The target was the small ribosomal subunit protein bS20 from an Omnitrophica bacterium: MPIKKSALKRMRSDKVRHQSNLSIKNDIKTRVKNLKGLILEKKADQARSALRDVISRLNKAAQKRVMHKNKASRTISRLTKAVSKSGTA

The starting binder was a nanobody: QVQLVESGGGLVQAGGSLRLSCAASRSIANIIFMGWYRQAPGKQRELVADITKDGNPRYADSVKGRFTIARDNAKNTAYLQMNSLKPEDTAVYYCNAGSTAGYEGDLWGQGTQVTVSS

A model of the two together, with the target as the first chain:
Amino acid sequence: MPIKKSALKRMRSDKVRHQSNLSIKNDIKTRVKNLKGLILEKKADQARSALRDVISRLNKAAQKRVMHKNKASRTISRLTKAVSKSGTA
Amino acid sequence: QVQLVESGGGLVQAGGSLRLSCAASRSIANIIFMGWYRQAPGKQRELVADITKDGNPRYADSVKGRFTIARDNAKNTAYLQMNSLKPEDTAVYYCNAGSTAGYEGDLWGQGTQVTVSS
């Protein structure tokens, strides 16, 4: 049975959206990993700048509904506490 | 949606002072940091200063000793006192804030022009 033109268009659109969501999630995962590395190395200024970028991307991901807003908020809170601890000398 | 309202820019002679204000449109108890970036024509936006919820400030090297950032959590407002202004401080200054509350997107002001004449 041949796939209808409308069904084929939807299949391609779903694939593009899925790949875009994966790219966003993977980028965030990479940036969080880098931030955690800066925290471990006690690079407080760099960690604070990286935290700002991670917060921006998490909030954008929640706005696009790539991630639930509650998960984004919890992640931001945990990372913020970790950065604050590493900045205390 | 929370919005940042900026004020305090303008034209000033070298050596003069300005104070920028940035107020949130409603209560944002979850704002982790507030600060300013600036962008001069043809240049990338750069951090000027930011301050954490706990009052821990950070400054760009180019403004240390001349600019002071402060935060009034009760008023949801940040202030940037800019002293000993130089022509190279001329830029559009953008307020920025980071939040844990899951507010949508980045919180940015519309920008305010600061022009320092020699």

The site lay on the target's helices between D45 and S84, a surface mixing basic, polar and hydrophobic side chains. Residues are numbered sequentially along each chain, not by an antibody scheme. All structures and binding outcomes here were computed, not measured.

The starting nanobody had no reliable modelled position on the target. Round 1 tried I51Q+P57Y+R58Q+D106L, mostly in CDR2, and ranked lower. The variant could not be placed with confidence either, so no contacts explain the drop.

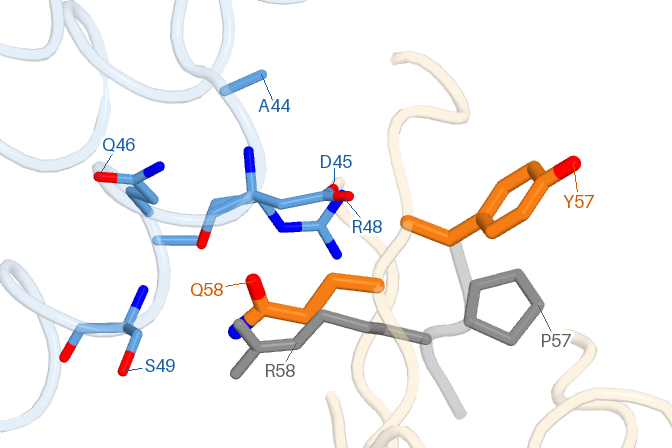
R58Q and P57Y are shown with target D45, R48 and S49, with old side chains in gray, new ones in orange and target residues in blue. Throughout, dashed lines are the polar contacts of just the one model drawn; some don't hold up in repeat predictions, and the text doesn't count them.

Round 2, T100D+A101P+G105F, was predicted to be deleterious. It gave CDR3 a negative charge, a rigid proline and an aromatic ring, but the binding geometry stayed uncertain.

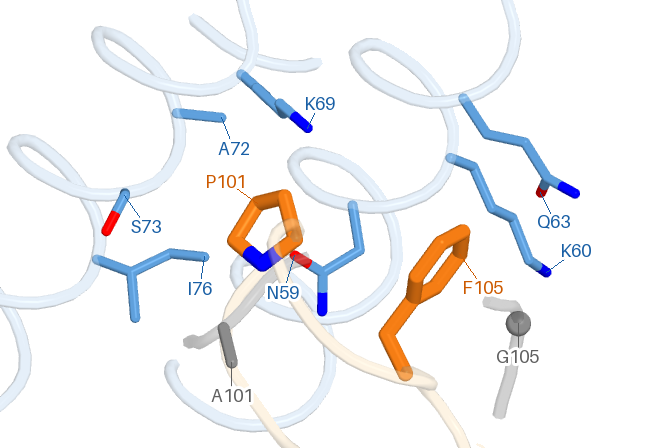
A101P and G105F appear with target N59, Q63 and S73, the old binder laid onto the new pose.

In round 3, I32S+D50W+P57W made the nanobody less likely to bind, by the model. A small polar residue in CDR1 and bulky tryptophans in CDR2 still left no dependable interface to interpret.

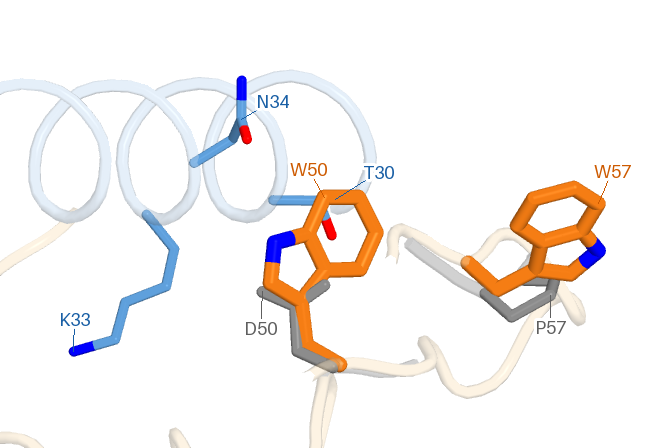
D50W and P57W are drawn with target T30, K33 and N34, the old binder laid onto the new pose.

Round 4 changed only CDR1, with I32M+F33W, and ranked below the start. Both positions stayed hydrophobic, one more flexible and the other larger, and the placement remained unresolved.

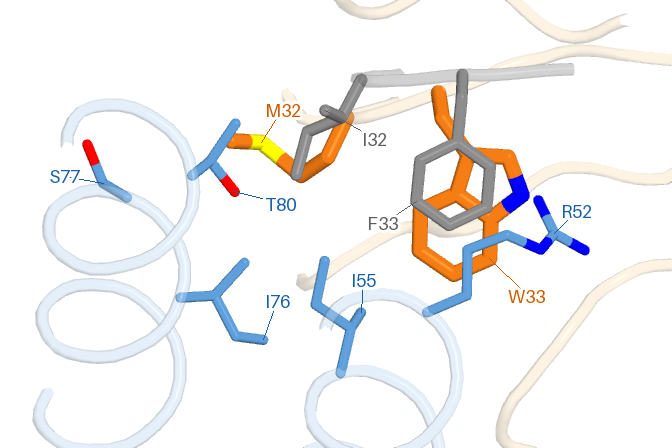
I32M and F33W are shown with target R52, I55 and I76.

Round 5, N56S+Y103G, was predicted to be beneficial and became the working design. The nanobody now had a defined position. In CDR2, the backbone of S56 hydrogen-bonded to target R48, while in CDR3 the backbone of G103 bonded to target N59 and Q63. Glycine has no side chain, so losing the tyrosine may have let the loop approach the helix, although neither substitution was tested alone.

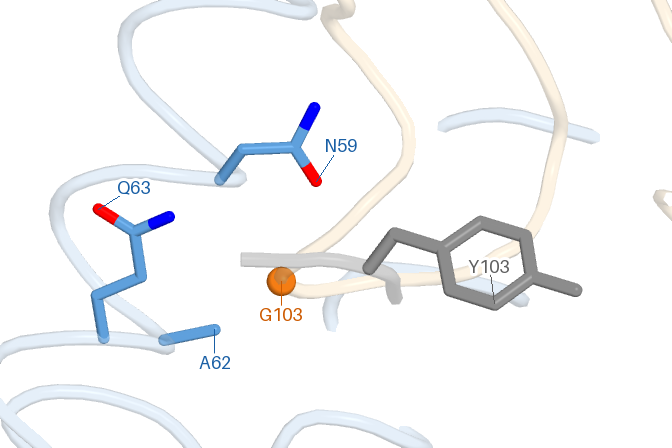
Y103G is shown with target N59, A62 and Q63.

With F33Y+T100I+A101P+G102E, round 6 ranked lower than this new working design. Binder F33 had rested against target R52 and I55, and the backbones of binder T100 and G102 had hydrogen-bonded to target S73. The variant lost its clear placement. Adding a proline and removing a glycine both restrict a backbone, which may have disturbed the loop's fit.

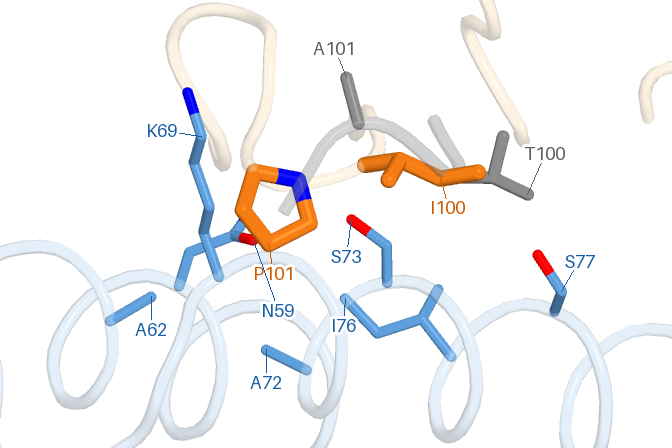
T100I and A101P appear with target S73, I76 and S77.

Round 7, F33R+I51V+S56N+G103I, was predicted to destabilize the complex severely. No trustworthy pose remained. The set undid N56S, put a branched side chain where G103 had met target N59 and Q63, and brought a positive charge to a position that had touched target R52. Any of these could have contributed.

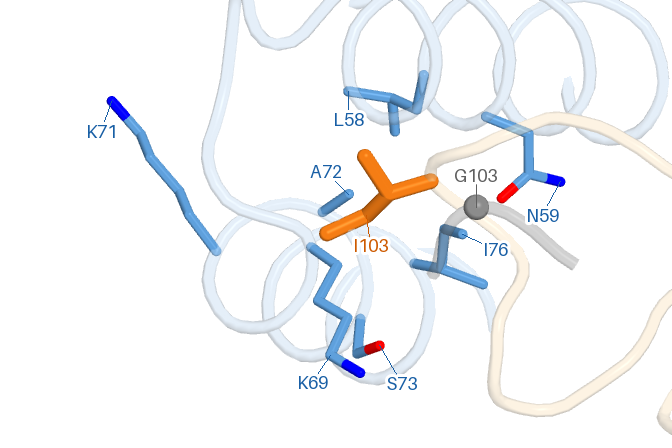
G103I is drawn with target N59, K69 and A72, the variant laid onto the earlier design's pose.

P57T+R58F+T100N, in round 8, left the binder less likely to bind, by the model. Binder R58 had hydrogen-bonded to target S49 and the backbone of target D45, which a phenylalanine side chain cannot do, and binder T100 had lain against target I76 and S77. The new pose was too uncertain to show what replaced those contacts.

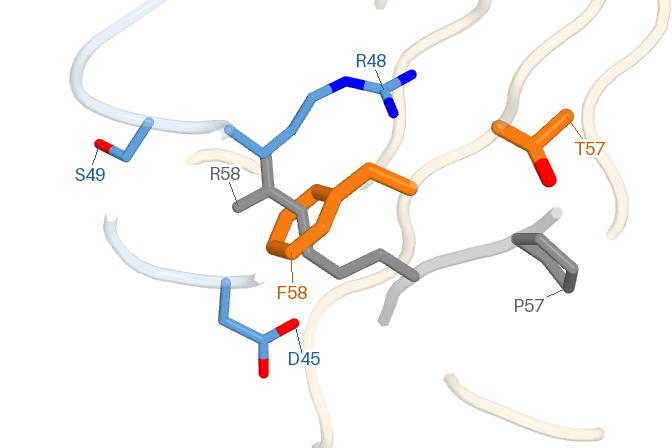
P57T and R58F are shown with target D45, R48 and S49.

Round 9 introduced I32A+F33L+G98L+T100S and ranked far higher, so all four were carried forward. G98 in CDR3 had made no consistent contact, whereas L98 packed against target R52 and I55. Leucine suits such a patch, since arginine's hydrocarbon stem and isoleucine both offer nonpolar surface.

The other three side chains shrank. L33 kept its contact with target R52 but left I55, A32 only grazed the target, and S100 retained the backbone bond to target S73. Elsewhere, binder D50 and T52 gained packing against target R48, while binder G105 lost a backbone bond to target N59. Plausibly the smaller CDR1 residues made room for L98, but the gain belongs to the whole set.

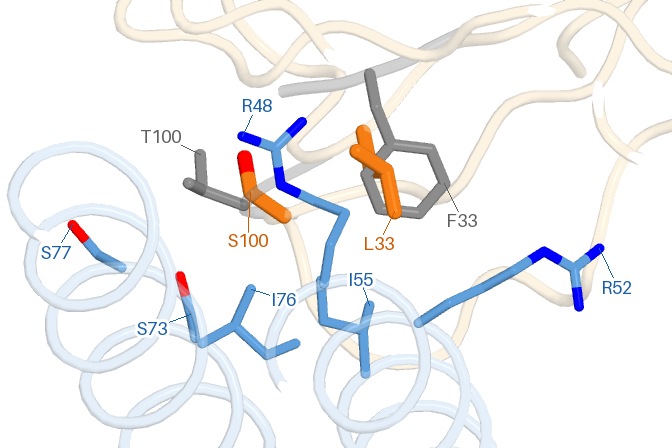
F33L and T100S appear with target R52, I55 and S73.

Round 10, A32V+T52A+R58Y, was predicted to be strongly deleterious. Binder T52 had packed against target R48 and T80 and hydrogen-bonded to target S84; alanine, shorter and without a hydroxyl, hardly reached the surface. Y58 hydrogen-bonded to target D45 but could not keep arginine's salt bridge. Although V32 gained contact with target I76, the pose shifted, separating binder L33 from target R52 and breaking the backbone bond from binder S56 to target R48.

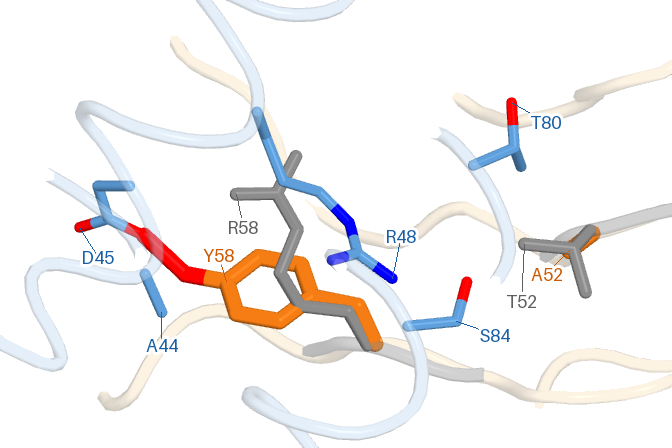
T52A and R58Y are drawn with target D45, R48, T80 and S84, the old binder laid onto the new pose.

In round 11, N30S+D54E+R58A was predicted to stabilize the complex and became the working design. Binder D54 had touched target S84, while E54, longer by a methylene, also hydrogen-bonded to it and packed against target K81. A58 gave up the salt bridge to target D45 but removed a positive charge from beside target R48, and binder D50 gained a salt bridge to target R52. Longer reach and less repulsion may both have helped. Position 30 made no lasting contact before or after.

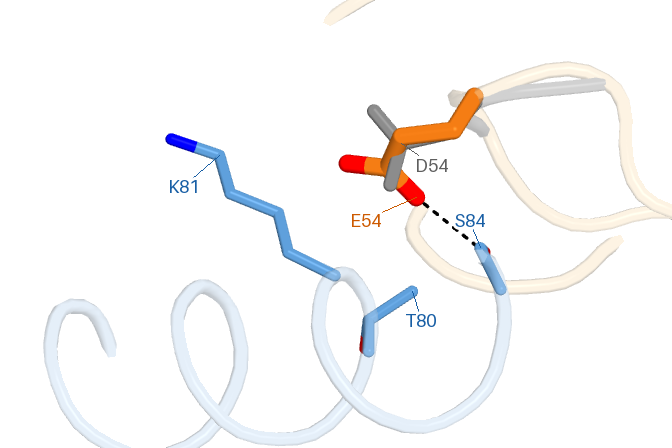
D54E is shown with target T80, K81 and S84.

A101V+G102L ranked far lower in round 12. L102 found packing against target K69, but the backbone hydrogen bonds from binder positions 102 and 103 to target N59 disappeared. The added hydrophobic bulk apparently could not make up for a close backbone fit.

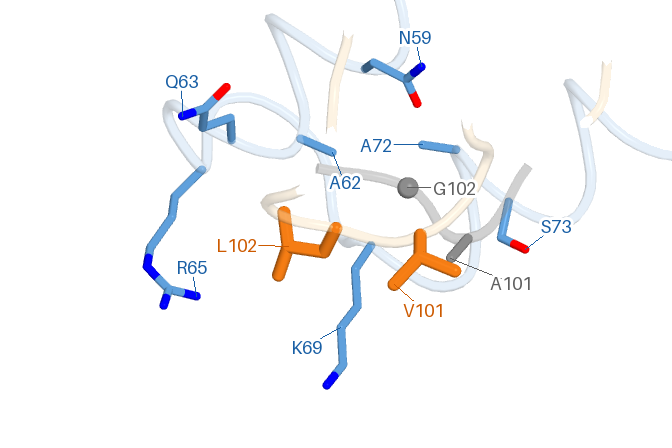
A101V and G102L appear with target N59, K69 and S73.

Round 13, L98V+D106Y, made binding much less likely, by the model. The shorter V98 still touched target I55 but no longer reached target R52. Binder D106 had hydrogen-bonded to target S56, whereas tyrosine leaned on that serine and bonded to the backbone of target R52. Binder G102 also lost its bond to target N59, while G103 gained one to target Q63. With contacts traded both ways, the cause of so large a drop was unclear.

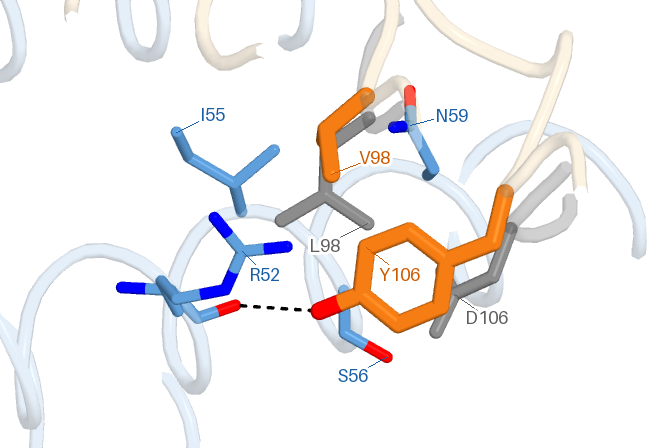
L98V and D106Y are shown with target R52, I55, S56 and N59.

Round 14 combined A58S+L98F+G103P and was predicted to destabilize the complex greatly. The nanobody no longer had a well-defined position. Phenylalanine may have fitted poorly where leucine met target R52 and I55, and proline would constrain the backbone that had bonded to target N59.

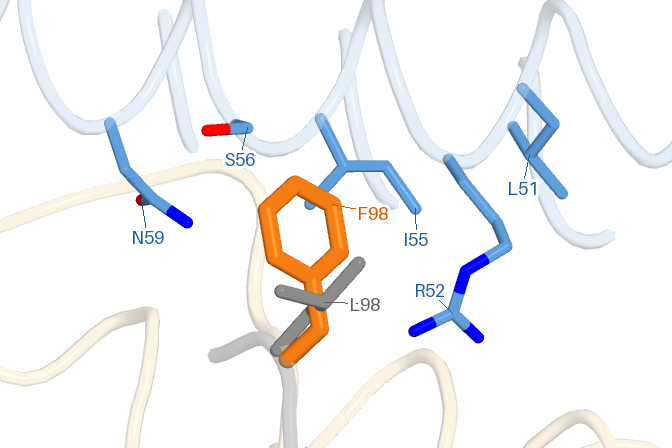
L98F is drawn with target R52 and I55, the variant laid onto the earlier design's pose.

A29S+A32Y+L33I, in round 15, was predicted to be deleterious. CDR1 actually touched more of the target, with Y32 against target I76, S77 and T80 and I33 against target L51, R52 and I55, though S29 made no steady contact. In CDR3, however, S100, G102 and G103 lost their backbone bonds to target S73 and N59, while A101 gained one to target N59. Extra bulk in one loop seems to have unsettled its neighbor.

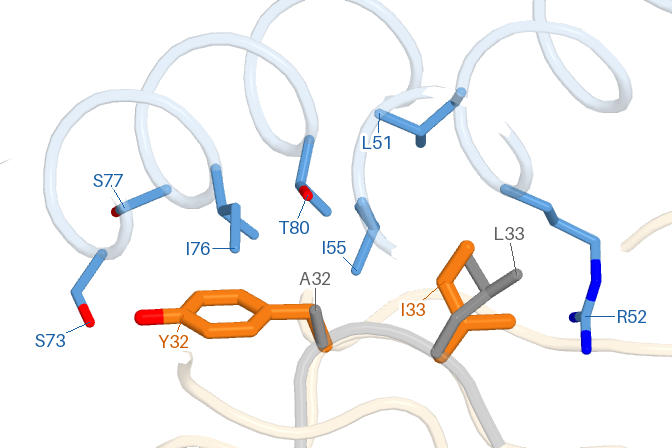
A32Y and L33I appear with target R52, I55, I76 and T80.

Round 16, D50L+S100T+G103S, ranked far below the working design. Binder D50 had formed salt bridges with target R48 and R52, which leucine cannot make, and the other substitutions enlarged residues whose backbones had bonded to target S73 and N59. Without a reliable pose, these remain possible causes only.

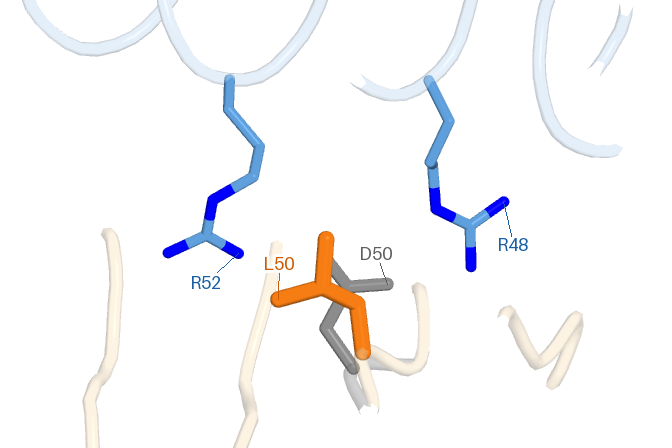
D50L is drawn with target R48 and R52, the variant laid onto the earlier design's pose.

The best design overall was the one from round 11, carrying N30S+I32A+F33L+D54E+N56S+R58A+G98L+T100S+Y103G. It ranked far higher than the start, and its interface was predicted with moderate confidence.

Its sequence was: QVQLVESGGGLVQAGGSLRLSCAASRSIASIALMGWYRQAPGKQRELVADITKEGSPAYADSVKGRFTIARDNAKNTAYLQMNSLKPEDTAVYYCNALSSAGGEGDLWGQGTQVTVSS

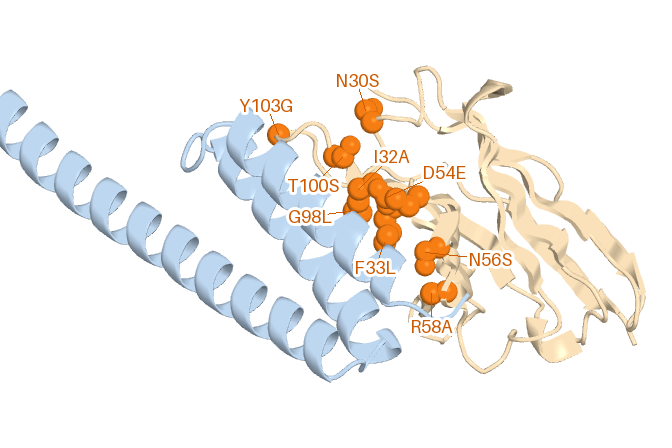
The whole final complex is shown with the target in pale blue, the binder in pale orange and the side chains that differ from the start as orange spheres.

For this target, the predictions favored a binder that surrounds target R48 and R52 with complementary chemistry. Binder D50 supplied the negative charge, leucines at 33 and 98 covered target R52, with L98 also reaching target I55, and binder Y37 and N96 added hydrogen bonds to target R52. Beside target R48, the preferred binder residues were small and uncharged, serine at 56 and alanine at 58. Polar T52 and E54 on the binder met target T80, K81 and S84. In CDR3, the predictions favored a slim loop, with S100, G102 and G103 offering their backbones to target S73 and N59, and D106 bonding to target S56.

The changes to avoid, by the same predictions, were bulk or proline at binder positions 100 to 103, a large residue at 32, a shorter or aromatic residue at 98, and loss of the acid at 50 or the hydroxyl at 52. Because every substitution arrived with others, these preferences are inferences from combinations.